Student: One target phenylalanine sits on a helix beside an arginine, with several strands of the starting binder gathered against it. It belongs to a nuclear transport factor 2 family protein from Actinomycetes, though our sequence may be just one domain.

Target: MKARFPTAEVADLLDSTPTVVKGTLQRARATLRREHGSLEGTRPGSSTEQTLAQRFAQAYLAGDVDGVVALLTDDAWLTMPPAPHEYQGPDAIAEFLRASFGYRGTRRAHLWPTSANTQPAFATYLDDPHADRHGPAGAFASPAGLIVLTCVGERISAITRFHLYELYPRFGMPDRLPITLDNGSPA

Starting binder: MEIYPKEKDGRDYVFQFAKNPESGDYWLTIFISKDGNLNIYMAEFPDSEFEEIKEIVLNFIRS

The predicted pose of the binder on its target:
Amino acid sequence: MKARFPTAEVADLLDSTPTVVKGTLQRARATLRREHGSLEGTRPGSSTEQTLAQRFAQAYLAGDVDGVVALLTDDAWLTMPPAPHEYQGPDAIAEFLRASFGYRGTRRAHLWPTSANTQPAFATYLDDPHADRHGPAGAFASPAGLIVLTCVGERISAITRFHLYELYPRFGMPDRLPITLDNGSPA
Amino acid sequence: MEIYPKEKDGRDYVFQFAKNPESGDYWLTIFISKDGNLNIYMAEFPDSEFEEIKEIVLNFIRS
């Protein structure tokens, strides 16, 4: 990421009329596509993009590292802004995913499909072993981060994960998912 | 990390500032949501610009 982000661009974004703000925000999407700015991106909402998103979701839910890696371009990135850690290339991403999926332990992952920057996105959740104001232990899954996919051709060129736990409702995503036992998941 | 939410003109904004502990640079992520549509803007900038950029965000929040 470049260190020369000018103060004036933030001011323009926020001081603009709604029309100008929308245009500026669309151009700012380039951060999610930085290594492929000149390359042809997958058309938003296309059947190709939907197929990639579905395959990603299936592999992610299954904890299938190889399944995710098979979808990546050779120069794909995985990032977790604002954390400074970036993983470039399928090998580095695979190592991260093995650690991340291993961390789940016996907890199931759950996904709420959505979109960001007209790209496929998933509000992610993990089973929550604790009781709280939303229910008894084992009754719900709690937020685990928003994933946004950047697609180029028939592959994924970027996986971006945001930790937005308490902010899910502001983005139209449930702040908890009820757990439905024995609900068609492989186990 | 500092998080500033704002509702303005039918949009929900969330401004997220974070400092990279190794470089001292800052991240600003701006989330803008309306009617189920989410737009995300990300920027990285040096520590020397933090107060100026934060003031721009706070002025927006106050308006």

How should I read what happens when the binder changes?

Tutor: Every structure and binding effect here is a model's prediction, with no experiment behind it. Each mutant is compared with the current lead, initially the starting binder.

Student: What happens with F to V at position 15 and F to M at position 60?

Tutor: Computed binding goes down. Both binder phenylalanines rest against target L14. Valine makes no lasting contact, and methionine moves to target L13 and T17 as the pose shifts, so uncovering L14 may be the cost.

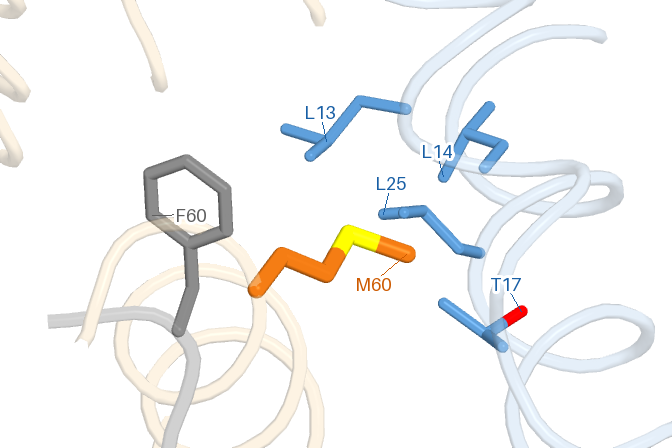
F to M at position 60 near target L13, L14 and T17, with the old side chain gray, the new one orange and target residues blue, as in all close-ups. The close-ups each come from a single predicted structure, whose polar contacts are dashed; a bond that most other predictions lack is treated as absent in the text.

Student: And I to A at position 30 with L to E at position 38?

Tutor: The modelled interface deteriorates sharply, leaving no reliable pose. Binder I30 only grazes target L13, but L38 nestles against target A116 and F171 and pairs backbones with N117. A charge probably suits that greasy spot poorly, though shrinking I30 could also hurt.

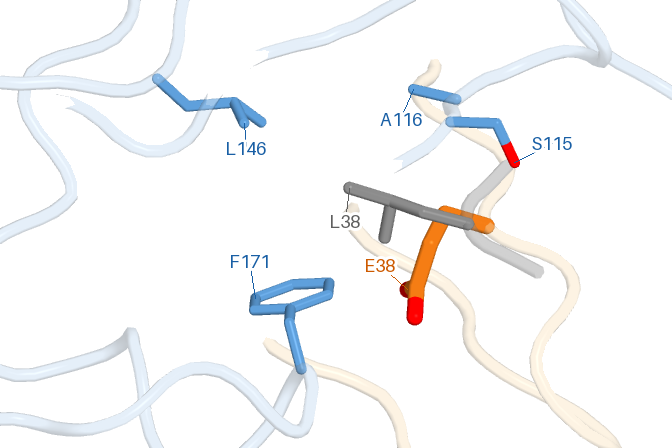
L to E at position 38, with target A116, L146 and F171.

Student: What about I to T at position 40 and M to V at position 42?

Tutor: Computed binding goes down steeply. Threonine adds a hydrogen bond to target N117 but leaves A116, while valine loses target P81. Both still touch target F162 in a shifted pose. The new bond apparently cannot replace the lost packing.

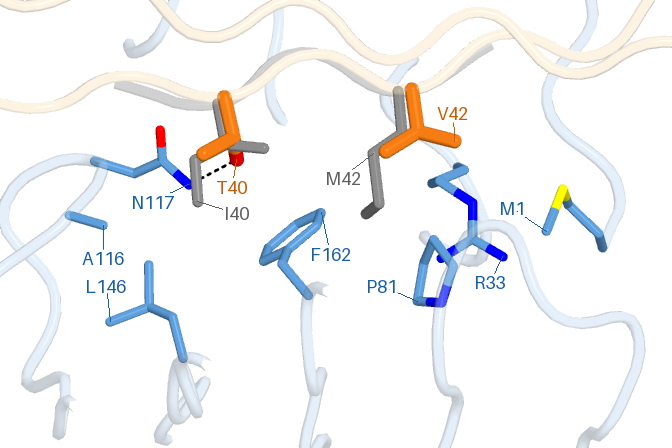
I to T at position 40 and M to V at position 42, with target P81, A116, N117 and F162.

Student: Suppose we take R to A at position 11 and A to L at position 18?

Tutor: The modelled interface deteriorates. Position 11 has no stable partner either way, and leucine meets target P82 as alanine does. Binder Y41 loses target F5, but the contacts offer little explanation.

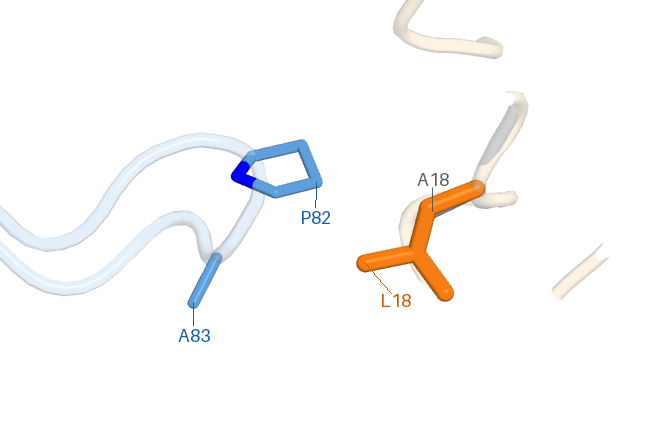
A to L at position 18, with target P82 and A83.

Student: How about V to R at position 14 and E to H at position 49?

Tutor: Down goes computed binding. Arginine retains valine's contacts with target L167 and F171 but brings positive charge close to target R170, plausibly causing repulsion. Histidine gives up a faint touch on target T7, and the pose moves.

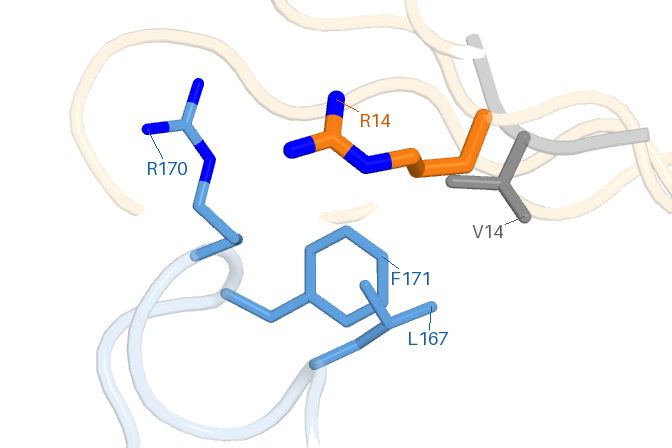
V to R at position 14, with target L167, R170 and F171.

Student: What comes of L to M at position 38 and F to Y at position 60?

Tutor: The modelled interface deteriorates. Methionine keeps leucine's partners and adds target L146, while tyrosine stays on target L14. The pose shifts, so exact shape may matter, but neither mutation can be singled out.

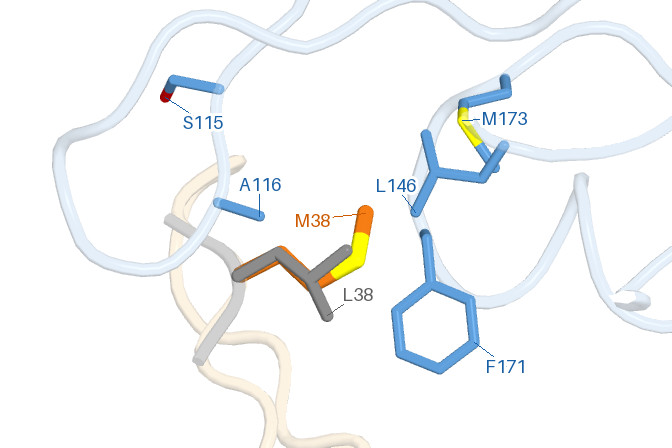
L to M at position 38, with target A116, L146 and F171.

Student: And K to Q at position 34 with E to D at position 52?

Tutor: Computed binding holds steady, so the current lead stays. Glutamine gains a glancing touch on target P18, and the shorter aspartate lets go of target T7. Binder Y41 loses target F5 here too, suggesting that contact matters little.

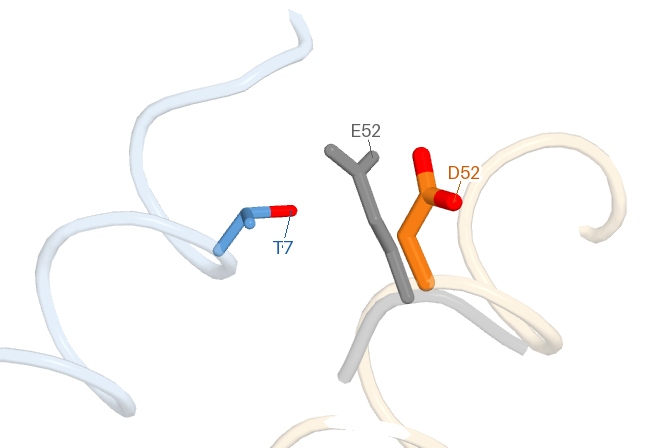
E to D at position 52, with target T7.

Student: What about R to M at position 11 and I to V at position 56?

Tutor: The modelled interface is about as good as before. Methionine finds target E9, while position 56 trades target V10 and A11 for L13, T17 and V21. One largely nonpolar patch seems to substitute for another.

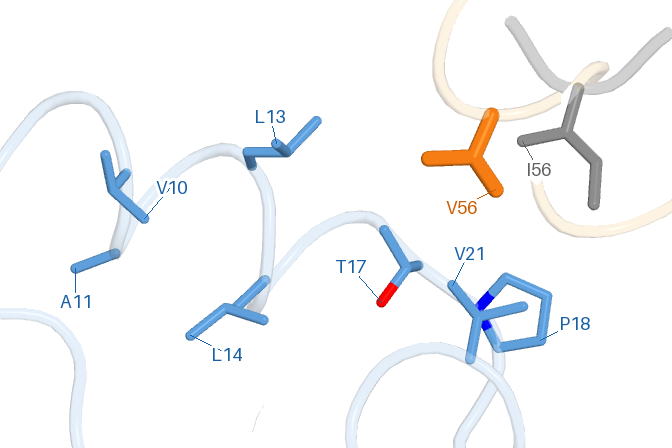
I to V at position 56, with target V10, A11, L13, T17 and V21.

Student: How do P to G at position 5 and F to I at position 60 fare?

Tutor: Computed binding goes down. Glycine hardly reaches target R170, which proline leans on, and isoleucine meets target L13 instead of L14 in an altered pose. Either loss could matter, as could glycine's flexibility in a strand.

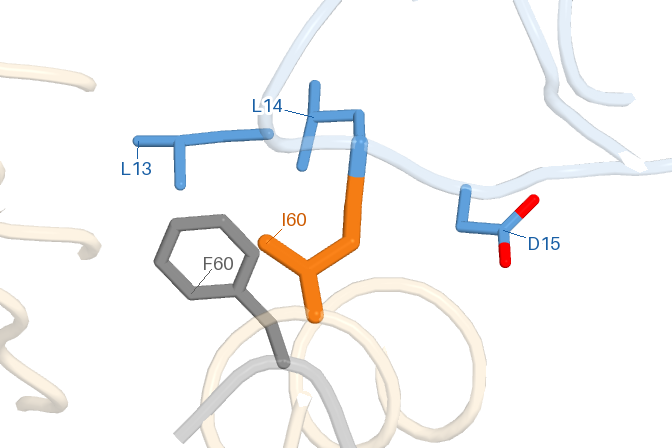
F to I at position 60, with target L13 and L14.

Student: And E to L at position 49 with I to L at position 53?

Tutor: Computed binding scarcely changes. Both original residues merely brush target T7. As the pose shifts, binder L49 reaches target T24, and L53 reaches target V21 and L25. Added contacts need not bring a gain.

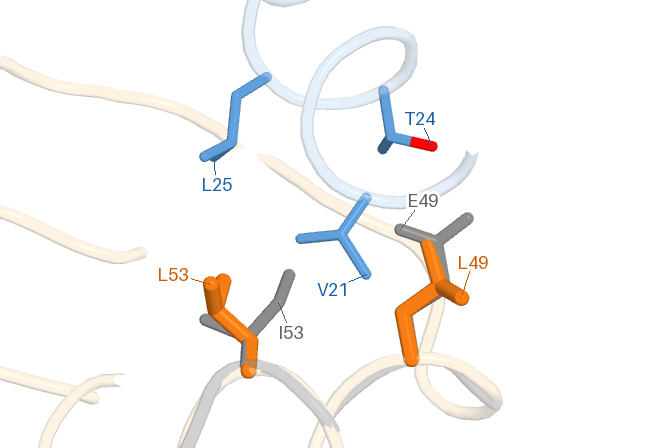
E to L at position 49 and I to L at position 53, with target V21, T24 and L25.

Student: What follows from L to N at position 38 and Y to Q at position 41?

Tutor: The modelled interface deteriorates badly. Asparagine keeps leucine's contacts and hydrogen-bonds to the backbone of target S115, while position 41 swaps target F5 and A28 for L13 and L25. Polar amides are probably poor replacements on these nonpolar surfaces.

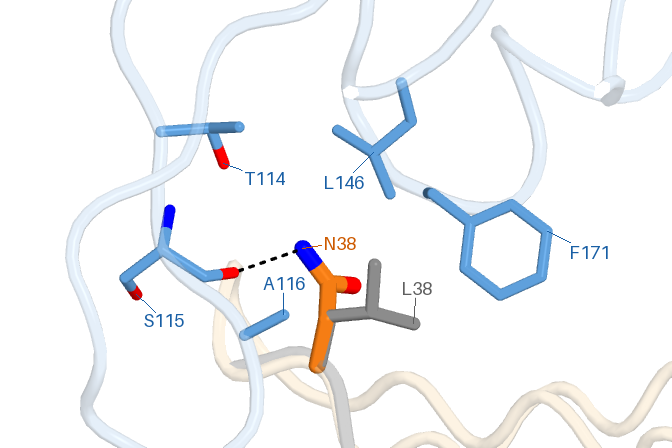
L to N at position 38, with target S115, A116 and F171.

Student: What about R to Y at position 11 and L to V at position 38?

Tutor: Computed binding goes down. Tyrosine picks up target P18, and valine keeps all of leucine's partners. The contacts leave this unexplained, though the shorter valine may fit less snugly.

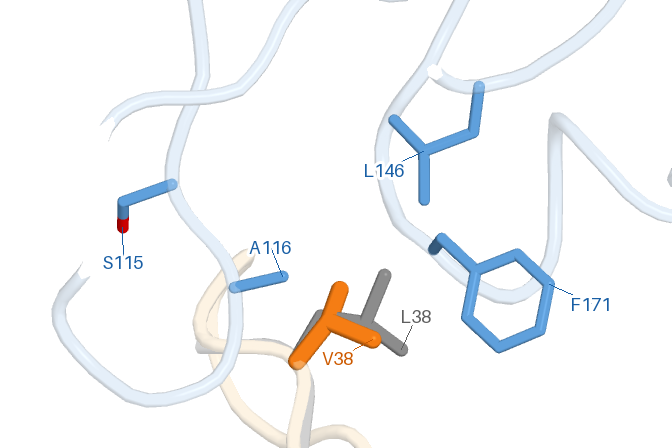
L to V at position 38, with target A116 and F171.

Student: And N to D at position 39 with E to T at position 44?

Tutor: The modelled interface is essentially unchanged, and the starting binder remains the current lead. Position 39 skims target N117 either way, and threonine sheds only faint contacts with target K2, A3 and F5. Both positions look peripheral.

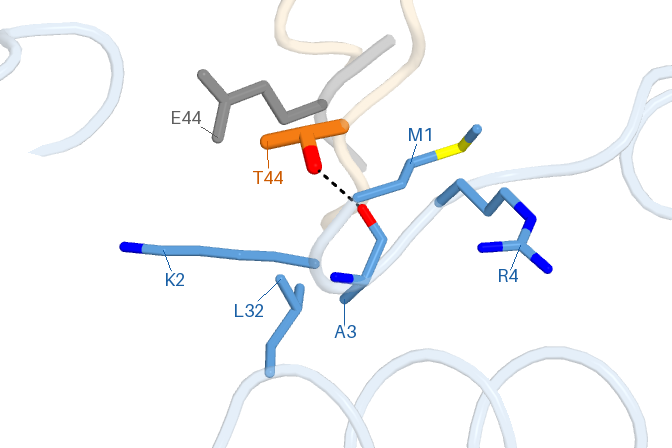
E to T at position 44, with target K2 and A3.

Student: What happens with S to Y at position 33 and A to F at position 43?

Tutor: The modelled interface improves, making this the current lead. Tyrosine stays against target F171 but loses serine's hydrogen bond to the R170 backbone. Where alanine touches target F5, phenylalanine spreads across target E9, V10 and L13 in a shifted pose. That broader packing may help, though the mutations share the credit.

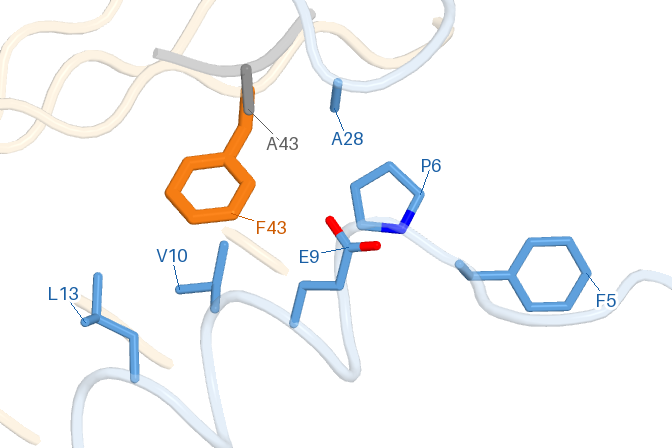
A to F at position 43, with target F5, E9, V10 and L13.

Student: How about W to G at position 27 and M to E at position 42?

Tutor: Computed binding goes up, and both mutations join the current lead. Glycine nearly abandons tryptophan's partners, target P82 and P84, and glutamate keeps target P81 but loses L25 and F162. Meanwhile binder I3 reaches target Y165, binder N20 meets target P84, and binder Q16 hydrogen-bonds to the backbone of target H163. Removing bulk perhaps lets the strands settle closer.

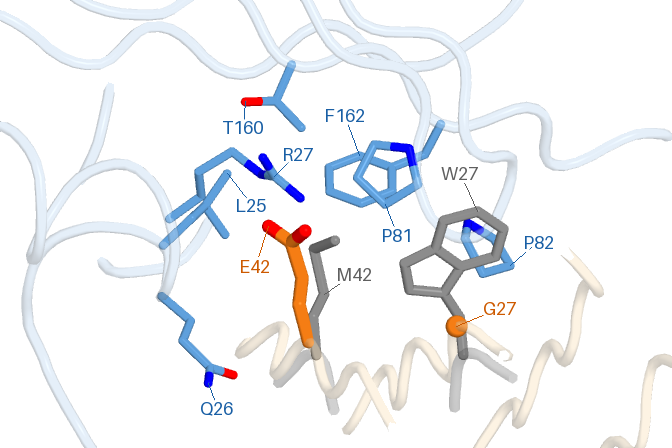
W to G at position 27 and M to E at position 42, with target L25, P81, P82 and F162.

Student: And A to Q at position 18 with F to L at position 31?

Tutor: Computed binding stays level, so neither is kept. Glutamine adds target A83 to P82, while leucine loses target F162 but holds L164 and F171. The effects may be small, or may cancel.

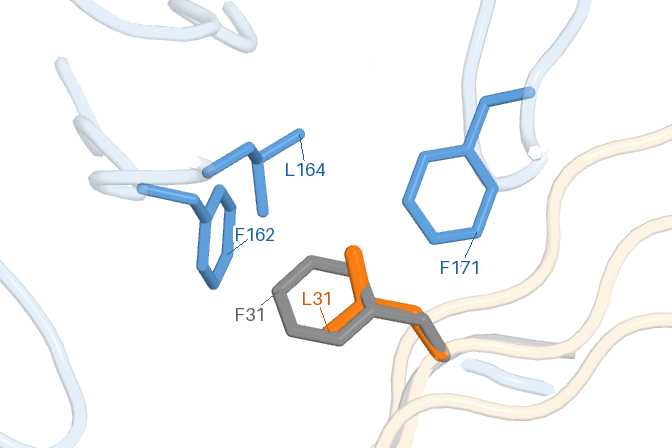
F to L at position 31, with target F162, L164 and F171.

Student: What about L to E at position 38 and F to Y at position 43?

Tutor: The modelled interface deteriorates severely, and no dependable pose remains. Binder L38 is no longer there to cover target A116 and F171, and a hydroxyl joins the ring that faces target E9, V10 and L13. Both mutants with E38 lose their pose, which points toward the charge.

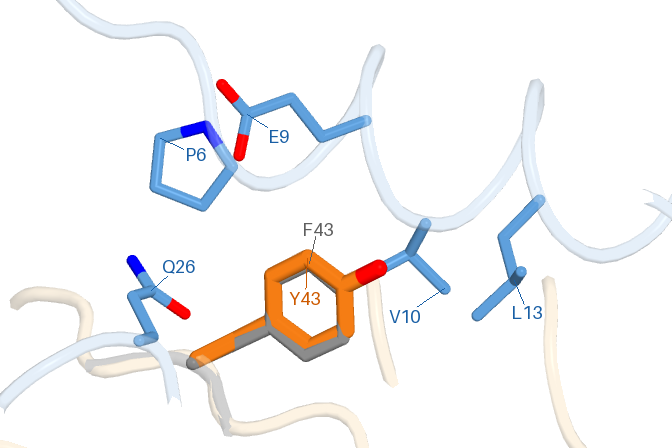
F to Y at position 43, overlaid on the current lead's pose, with target E9, V10 and L13.

Student: And A to S at position 18 with F to E at position 60?

Tutor: Computed binding goes down a long way. Serine adds a hydrogen bond to the backbone of target P82, but position 60 leaves target L14 for P18. The pose shifts, undoing the contacts with target Y165 and H163. Replacing a greasy ring with a charge is the likelier cause.

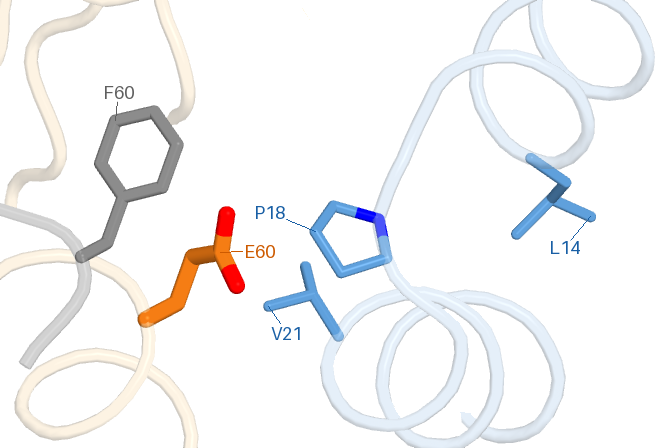
F to E at position 60, with target L14 and P18.

Student: So which design comes out best?

Tutor: The current lead, whose predicted interface is confident. It carries S to Y at position 33, A to F at position 43, W to G at position 27 and M to E at position 42.

Final binder: MEIYPKEKDGRDYVFQFAKNPESGDYGLTIFIYKDGNLNIYEFEFPDSEFEEIKEIVLNFIRS

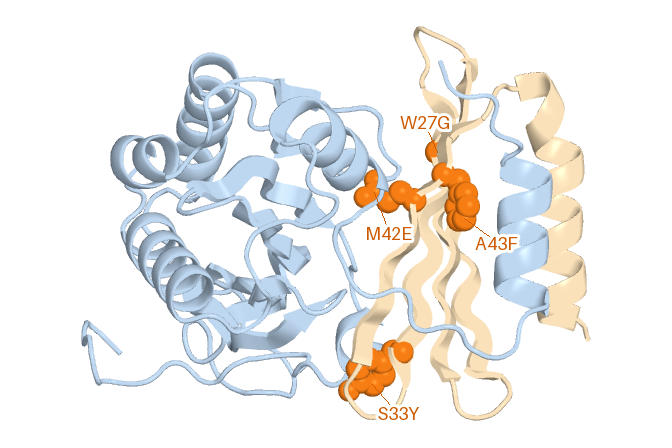
The final complex, with the target pale blue, the binder pale orange and side chains that differ from the start as orange spheres.

Student: What does this target want from a binder?

Tutor: Mutations come in pairs, so individual roles are inferred. The predictions favor nonpolar side chains around target A116, F162 and F171: binder V14, L38, I40 and a hydrophobic residue at 31, with 38 and 40 also hydrogen-bonding through their backbones to target N117. They favor phenylalanines at 15 and 60 against target L14, aromatic rings at 33 and 43, and G27 together with E42 beside target P81 and P82. Binder D12 offers target R170 a salt bridge.

They disfavor positive charge near R170, polar or charged replacements at 38, 40 and 60, and even conservative substitutes for L38 or F60.